User: What chemical problem does this site on a Clostridium CarD-family transcriptional regulator pose for an antibody Fv?

Target: MFKVDEYIMCARNGVCRVIDIVVPDIKRDNNSSEYYKLQPVYDNKSIVYIPVNSDKIIMRELISKEKAKDLINNINLIEDLSFADDKVREQKYKEIIHTYKCKELIKIVKTLYSKKKKSSVEKSRNTTIDNKYLKVAEDYLLGELSISLDISKEEVENYIVESMKRYA

Starting Fv: VH: EVQLQQSGPVLVKPGASVKISCKASGYTSTKSDTHWVRQSNGKSLEWIGRINPDNGFKSYKHNFKDKASLTVDKSSSTAYMELHSLTSEDSAVYYCARGLFSYWGQGTTLTVSS VL: QAVVTQESALTTSPGETVTLTCRSSTGAVKVDHYPNWVQEKPDHLFTGLIAGMGRRAPGVPARFSGSLIGDKAALTITGAQTEDEAIYFCALRYDSHRVFGGGTKLTVL

Co-folded model of the target and the binder:
């Protein structure tokens, strides 16, 4: 069970703070189930209510600071993505994103950061598709790592890039 | 072009509070913290604290925990630092910085005089 | 309390390569210390040079580079110019905090 003031990853909502655990005032059909009252950290005007025992929404603790450092420091061990065609690529991006796991999301970020460094002249449809899914993966990954490492998203990005350079 | 515009110089008596502003223009990214730094007597730099405009997270150097209060108004791209219970030892030039210290404000001179 | 130590002063000549260093009292400087290098010119004109260890700030000439050398962070100026005469500060990150060094006054004769 998550505690009040804990930060969690909540699918589609990103990193959220647990504001409260409540039983709704309006009781439908005698069920008084508890809900997490969540505030998305990067959209603090929103409030989301999710049942404590939901089996439909991924909710998990954030990656620990030590595991976050290990993930970035050992980025050379992270699987590079390669694809036979554009349809397979887009489907794989969707699959990775919907895990909401740092170890999966970083595969997209690593692969596309490497591609950006090499592609100053190439214009392609892949660049448009890649930019779409990179933005989504960055939002989840950098958002979570920023909180777990207690540094800015810009610092996380630089940490990843510098770790990639050390193994180049 | 990125610019950080700080509020003007301040002269106050001991015990007062002051609020220094730092407005960003030409830089709309929320990825970067606003850091606050002071320089006394034109010498070394002392980091005061930082605030993240995306998530509101703050950190302060230990000796500034009760001295400084950092806030941000995301809609106006303005960060604020309030300094409390001022003494003559707080007289310095105060700077804001963003983009991992790439961009600096022009400085705000604070003079605390009895 | 971590202390960041820099050379107090260095002298170089136009066209020479000079390296400034930044040492941590806690041990070897690593990537997660995120070394930042900042230049102060007269009238308190502060400009970022290196945003993180290896990233030059926008508009910073390519002669400025950041690296780790041994157990220290380093700023290297390859082909120093007279306009590089300034005070150079490094800052190291410890968790969410920053600690500035005392600054290095670079003289270019």

Expert: The site is largely helical and crowded with acidic side chains, interspersed with lysines and a few hydrophobic groups. A binder has to cover it without stranding charges or pushing like charges together. All structures and outcomes here are computed, not measured. Numbering runs sequentially along each chain, with no antibody scheme. Binder residues are marked VH or VL, and the template is the best design so far.

User: The first step is VL Y34W. VL Tyr34 rests against target Asn158. Does the edit damage the interface?

Expert: No, binding is predicted to hold about level. Tryptophan keeps Asn158 and also reaches target Tyr159 and Glu162, but the wider coverage brings no clear advantage. The template keeps tyrosine.

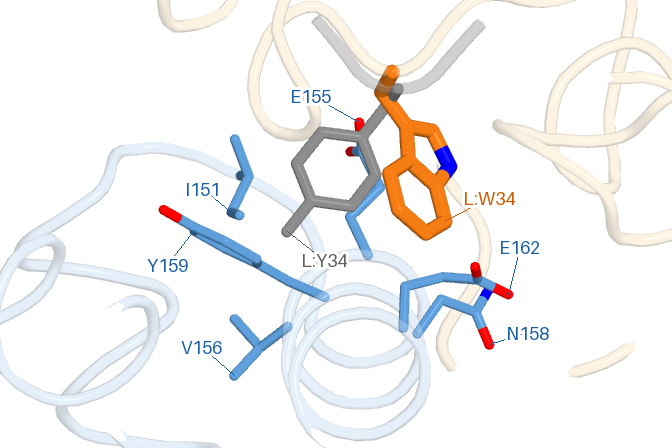
VL Y34W near target Asn158, Tyr159 and Glu162, with the old side chain gray, the new one orange and target residues blue. Only one of the repeated predictions is pictured each time, with dashes for its possible hydrogen bonds; some don't hold up in repeat predictions, and the text doesn't count them.

User: VH Asn52 only grazes target Ser146 and Ser152. Does the N52I variant hold on as well?

Expert: Yes, and the prediction is better still. Isoleucine packs against target Ile151 and Ser152, probably supplying a nonpolar fit that the amide lacks. Some contacts elsewhere disappear, including the salt bridge from VH Asp54 to target Lys153. N52I enters the template.

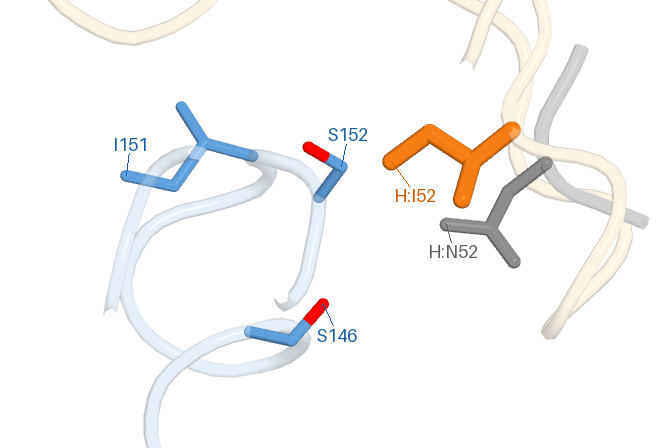
VH N52I beside target Ser146, Ile151 and Ser152.

User: VL Asp95 forms salt bridges with target Lys65 and Lys69. How does D95R alter the interaction?

Expert: The modelled interaction is greatly diminished. Arginine gives up the bridges and brings a positive charge close to Lys65, so attraction presumably turns into repulsion. Aspartate stays.

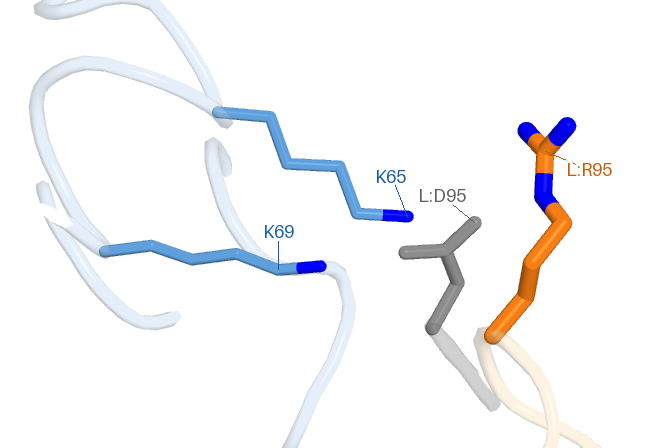
VL D95R with target Lys65 and Lys69.

User: Next comes VH F57Y/VL D95N. VH Phe57 lies against target Tyr7 and Ile147, and VL Asp95 pairs with those lysines. Which way does affinity move?

Expert: Sharply downward, in the prediction. The variant finds no reliable binding position, so its contacts are unknown. Neutralizing VL Asp95 is a plausible cause, but the added hydroxyl at VH 57 could contribute. Neither edit is kept.

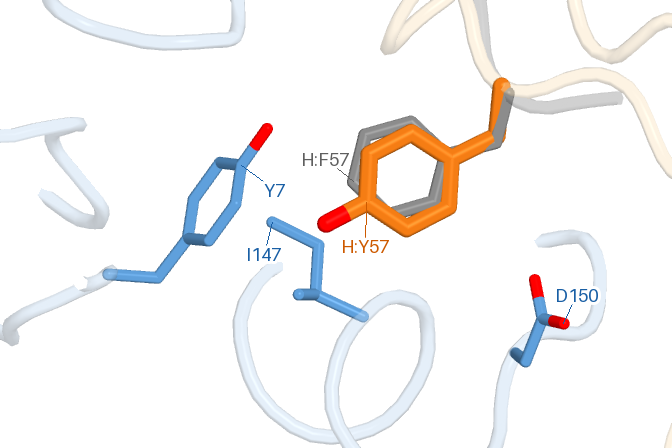
VH F57Y near target Tyr7, Ile147 and Asp150.

User: In the template, VH Lys31 has no lasting contact, and VL Gly54 just brushes target Glu162. Does VH K31R/VL G54S raise binding?

Expert: It does, as computed. VH Arg31 forms a salt bridge with target Glu157, while VL Ser54 hydrogen-bonds to Glu162, including through backbone, and a backbone bond from VL Met53 is lost. Both new side chains are donors suited to carboxylates, and either could account for the gain. Both join the template.

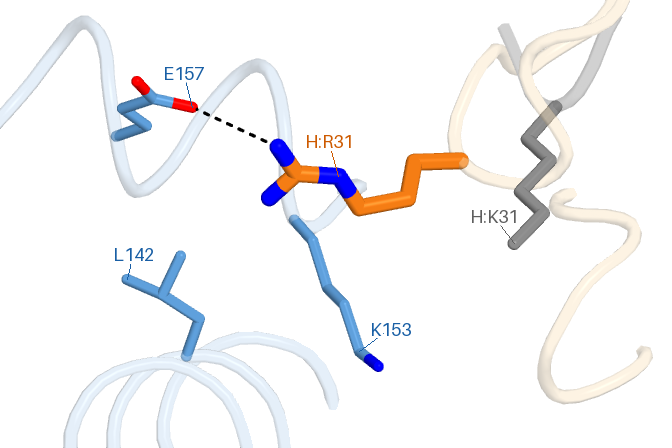
VH K31R near target Leu142, Lys153 and Glu157.

User: VH Thr34 makes no consistent contact, while VL Val31 touches target Tyr159, Glu162 and Arg166. Does VH T34D/VL V31P harm the interface?

Expert: No, predicted binding is about the same. VH Asp34 also finds no partner, and VL Pro31 retains only Arg166. VH Arg31 gains salt bridges with target Glu138 and Asp139, which may offset the lost packing. The template is unchanged.

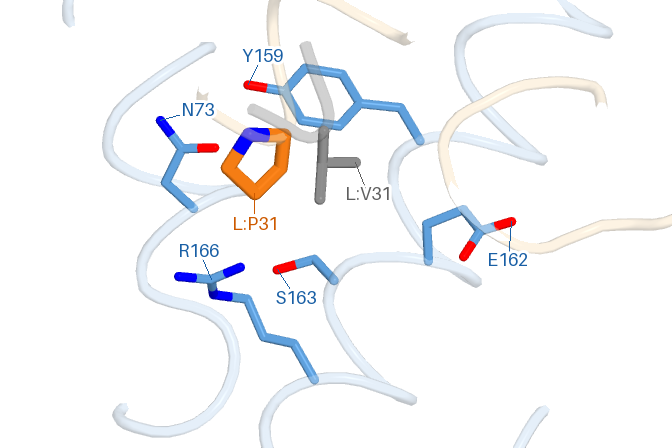
VL V31P near target Tyr159, Glu162 and Arg166.

User: VL Met53 leans on target Glu162. Does the M53T variant grip as well?

Expert: Yes, it is expected to do about as well. Threonine still reaches Glu162, suggesting that methionine's length is dispensable. Extra contacts from VH Arg31 to target Glu138 and Glu154 bring no clear gain, and methionine remains.

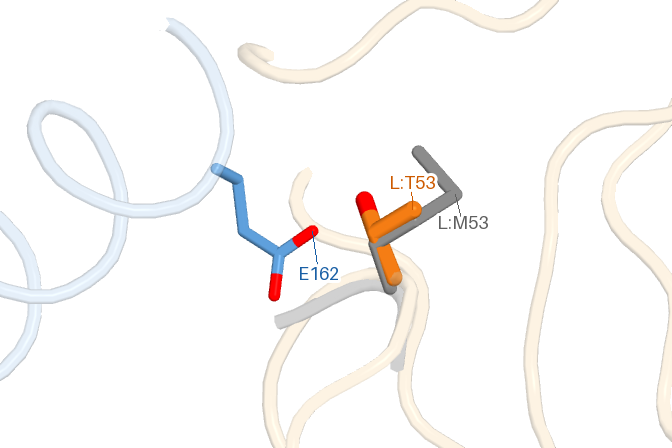
VL M53T against target Glu162.

User: VH Asp33 touches target Ser152 and sits near the like-charged Glu155. VH Ile52 contacts target Ile151 and Ser152, and VL Arg98 pairs with Glu155. What does VH D33E/VH I52L/VL R98L do to the interaction?

Expert: It is predicted to weaken greatly, and no dependable arrangement of the complex emerges. Removing a positive partner of Glu155 while lengthening a nearby acid could leave too much negative charge together. Leucine might also fit differently, and the effects cannot be separated. All are dropped.

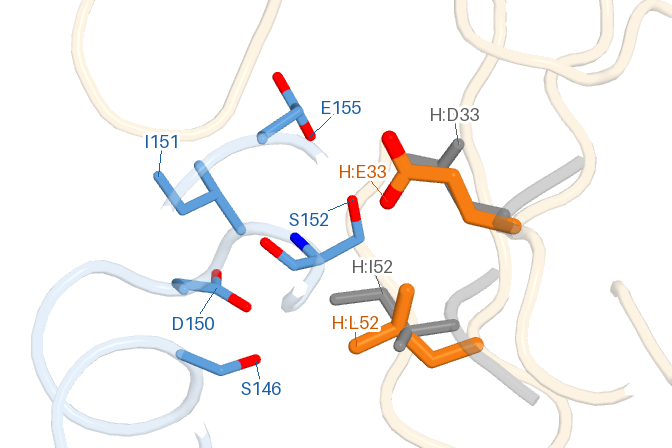
VH I52L and D33E overlaid on the template's pose, near target Asp150, Ile151, Ser152 and Glu155.

User: Back at VL Asp95, the partner of target Lys65 and Lys69, where does D95P take affinity?

Expert: Far downward, by the prediction. Proline hardly reaches Lys65 and forms no salt bridge, and neighboring VL Ser96 loses its hold on target Asp150. Proline may distort the loop, but every replacement tried here also removes the negative charge, which is the simplest shared explanation. Aspartate is retained.

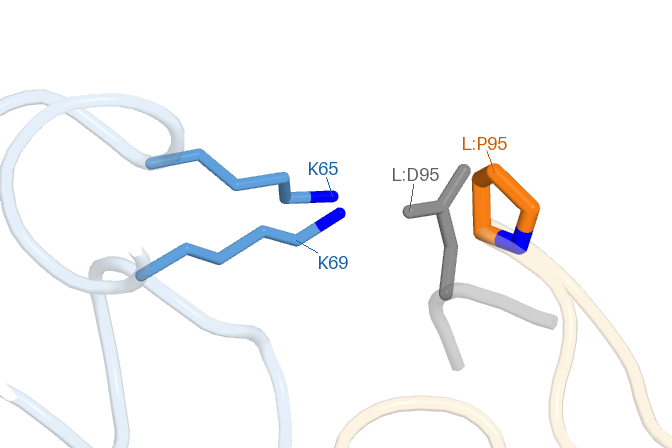
VL D95P with target Lys65 and Lys69.

User: VH Arg31 pairs with target Glu157, VH Ile52 meets Ile151 and Ser152, and VH Phe57 meets Tyr7 and Ile147. Does VH R31K/I52M/F57R raise binding?

Expert: It doesn't; computed binding is roughly flat. VH Lys31 has no stable partner. VH Met52 keeps the packing and extends it to target Asp150, while VH Arg57 preserves the contacts with Tyr7 and Ile147 and adds a salt bridge to Asp150. Gains and losses may cancel. The template stands.

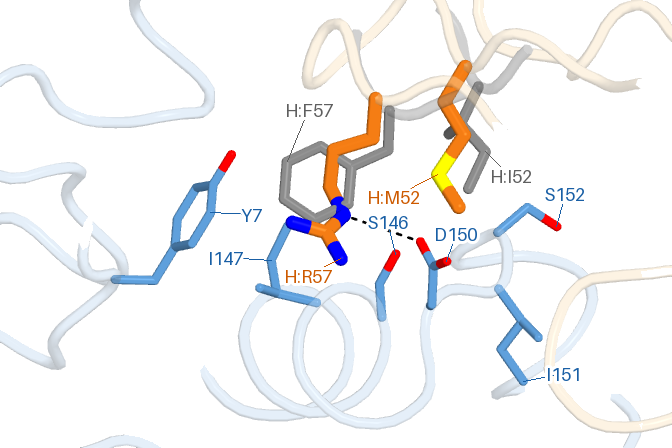
VH I52M and F57R near target Tyr7, Ile147, Asp150, Ile151 and Ser152.

User: VH Ser32 and VH Ser59 skim target Glu154 and Asp150, respectively. VL Arg93 lies on target Ile151 and pairs with Glu155. Does VH S32T/VH S59T/VL R93I damage the interface?

Expert: Yes, binding is expected to suffer badly, and the Fv has no convincing placement. Isoleucine cannot replace the charge pairing with Glu155, which makes R93I the leading suspect, although the threonines are not tested separately. None is adopted.

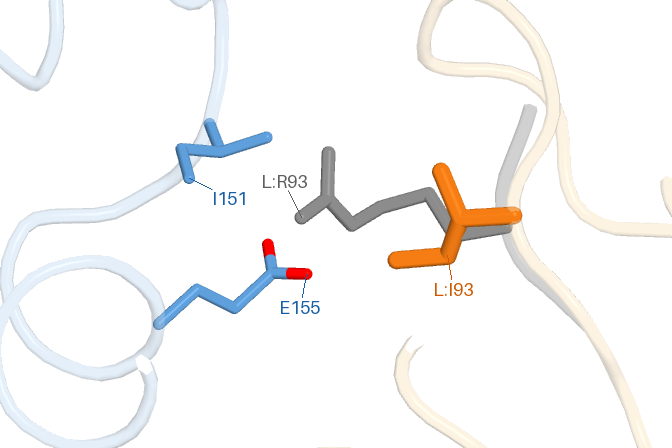
VL R93I overlaid on the template's pose, beside target Ile151 and Glu155.

User: VL Asp32 sits against target Tyr159. Does the D32G variant hold on as well as the template?

Expert: Yes, about equally in the model. Glycine scarcely touches Tyr159, while VH Ser32 gains a hydrogen bond to target Glu154 and VH Arg50 settles against Asp150. The aspartate seems dispensable, but with no improvement it stays.

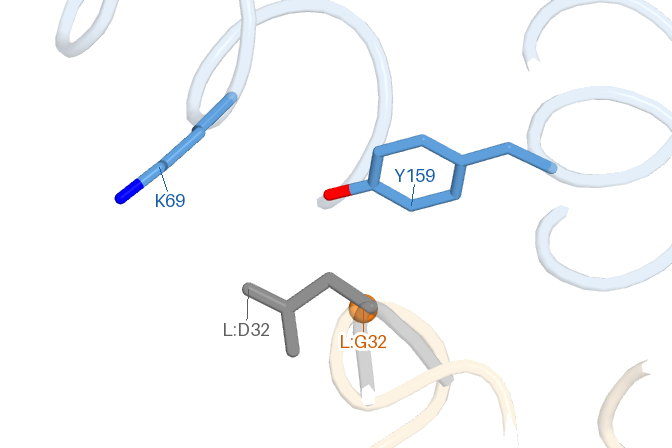
VL D32G near target Lys69 and Tyr159.

User: VH Arg31 pairs with target Glu157, VL Asp32 touches Tyr159, and VL Ser96 hydrogen-bonds to Asp150. How does VH R31H/VL D32S/VL S96D change the interaction?

Expert: The predicted interaction is much diminished, with no trustworthy pose. An aspartate at VL 96 would face target Asp150, probably exchanging a hydrogen bond for repulsion. Histidine is also shorter than arginine and mostly neutral, so no single edit can be blamed. The set is discarded.

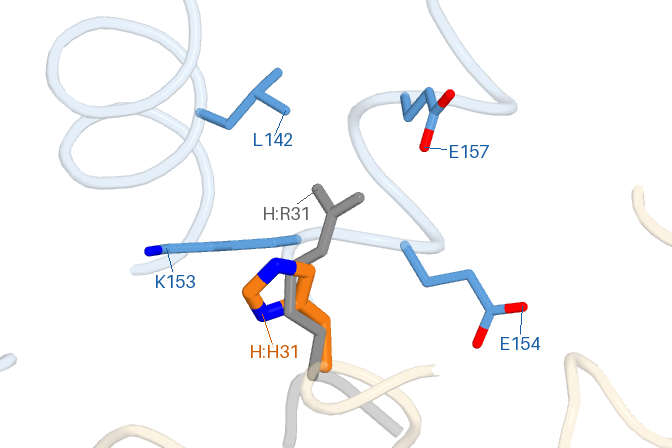
VH R31H near target Lys153, Glu154 and Glu157.

User: VH Gly99 makes glancing contact with target Glu154, VH Leu100 packs against Glu154 and Glu155, and VL Lys30 has no regular partner. Which way does affinity move with VH G99S/VH L100S/VL K30T?

Expert: Upward, as predicted. VH Ser99 hydrogen-bonds to Glu154 and VH Ser100 to Glu155, while VL Thr30 stays out of steady contact. VH Arg31 also gains bonds to target Glu138 and Glu154. Small hydroxyl groups plausibly suit these carboxylates better than leucine does, though no edit is isolated. All three enter the template.

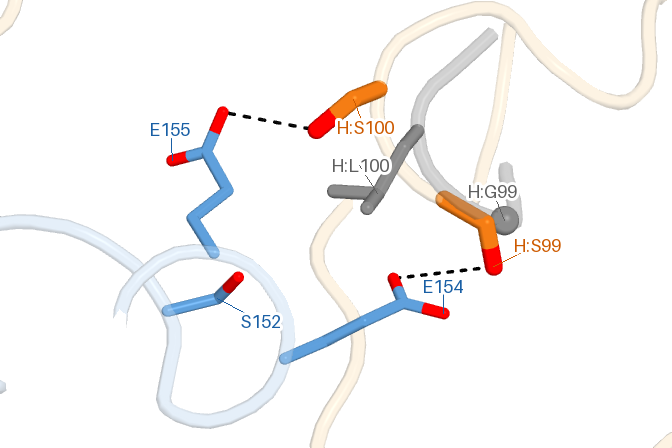
VH G99S and L100S near target Ser152, Glu154 and Glu155.

User: Which design is best overall?

Expert: The current template, carrying VH K31R/N52I/G99S/L100S and VL K30T/G54S. It is predicted to bind far better than the start, with a confidently modelled interface.

Final Fv: VH: EVQLQQSGPVLVKPGASVKISCKASGYTSTRSDTHWVRQSNGKSLEWIGRIIPDNGFKSYKHNFKDKASLTVDKSSSTAYMELHSLTSEDSAVYYCARSSFSYWGQGTTLTVSS VL: QAVVTQESALTTSPGETVTLTCRSSTGAVTVDHYPNWVQEKPDHLFTGLIAGMSRRAPGVPARFSGSLIGDKAALTITGAQTEDEAIYFCALRYDSHRVFGGGTKLTVL

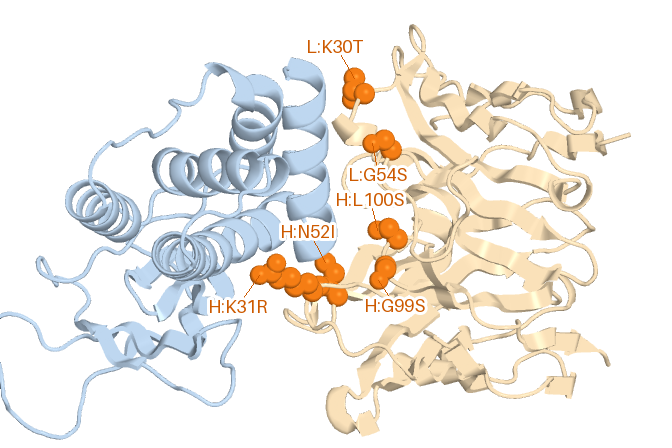
The final complex, with the target pale blue, the binder pale orange and side chains that differ from the start as orange spheres.

User: What does this target want from a binder?

Expert: The predictions favor positive charges and hydrogen-bond donors facing its acids. VH Arg31 meets target Glu138 and Glu157, VH Arg50 meets Asp150, and VL Arg93 and Arg98 meet Glu155. Serines at VH 99, VH 100, VL 54 and VL 96 serve target Glu154, Glu155, Glu162 and Asp150, respectively. Much of this support comes from combined edits or modelled contacts alone.

Single edits give firmer evidence for an acid at VL 95, facing target Lys65 and Lys69, and a hydrophobic side chain at VH 52, against Ile151. VH 57 covers target Tyr7 and Ile147 with phenylalanine or, in one combination, arginine. VL 32, 34 and 53 tolerate the replacements tried.

The predictions argue against removing or reversing the charge at VL 95 and, more tentatively, against replacing the arginines around target Glu155 with hydrophobic residues or placing an acid opposite Asp150.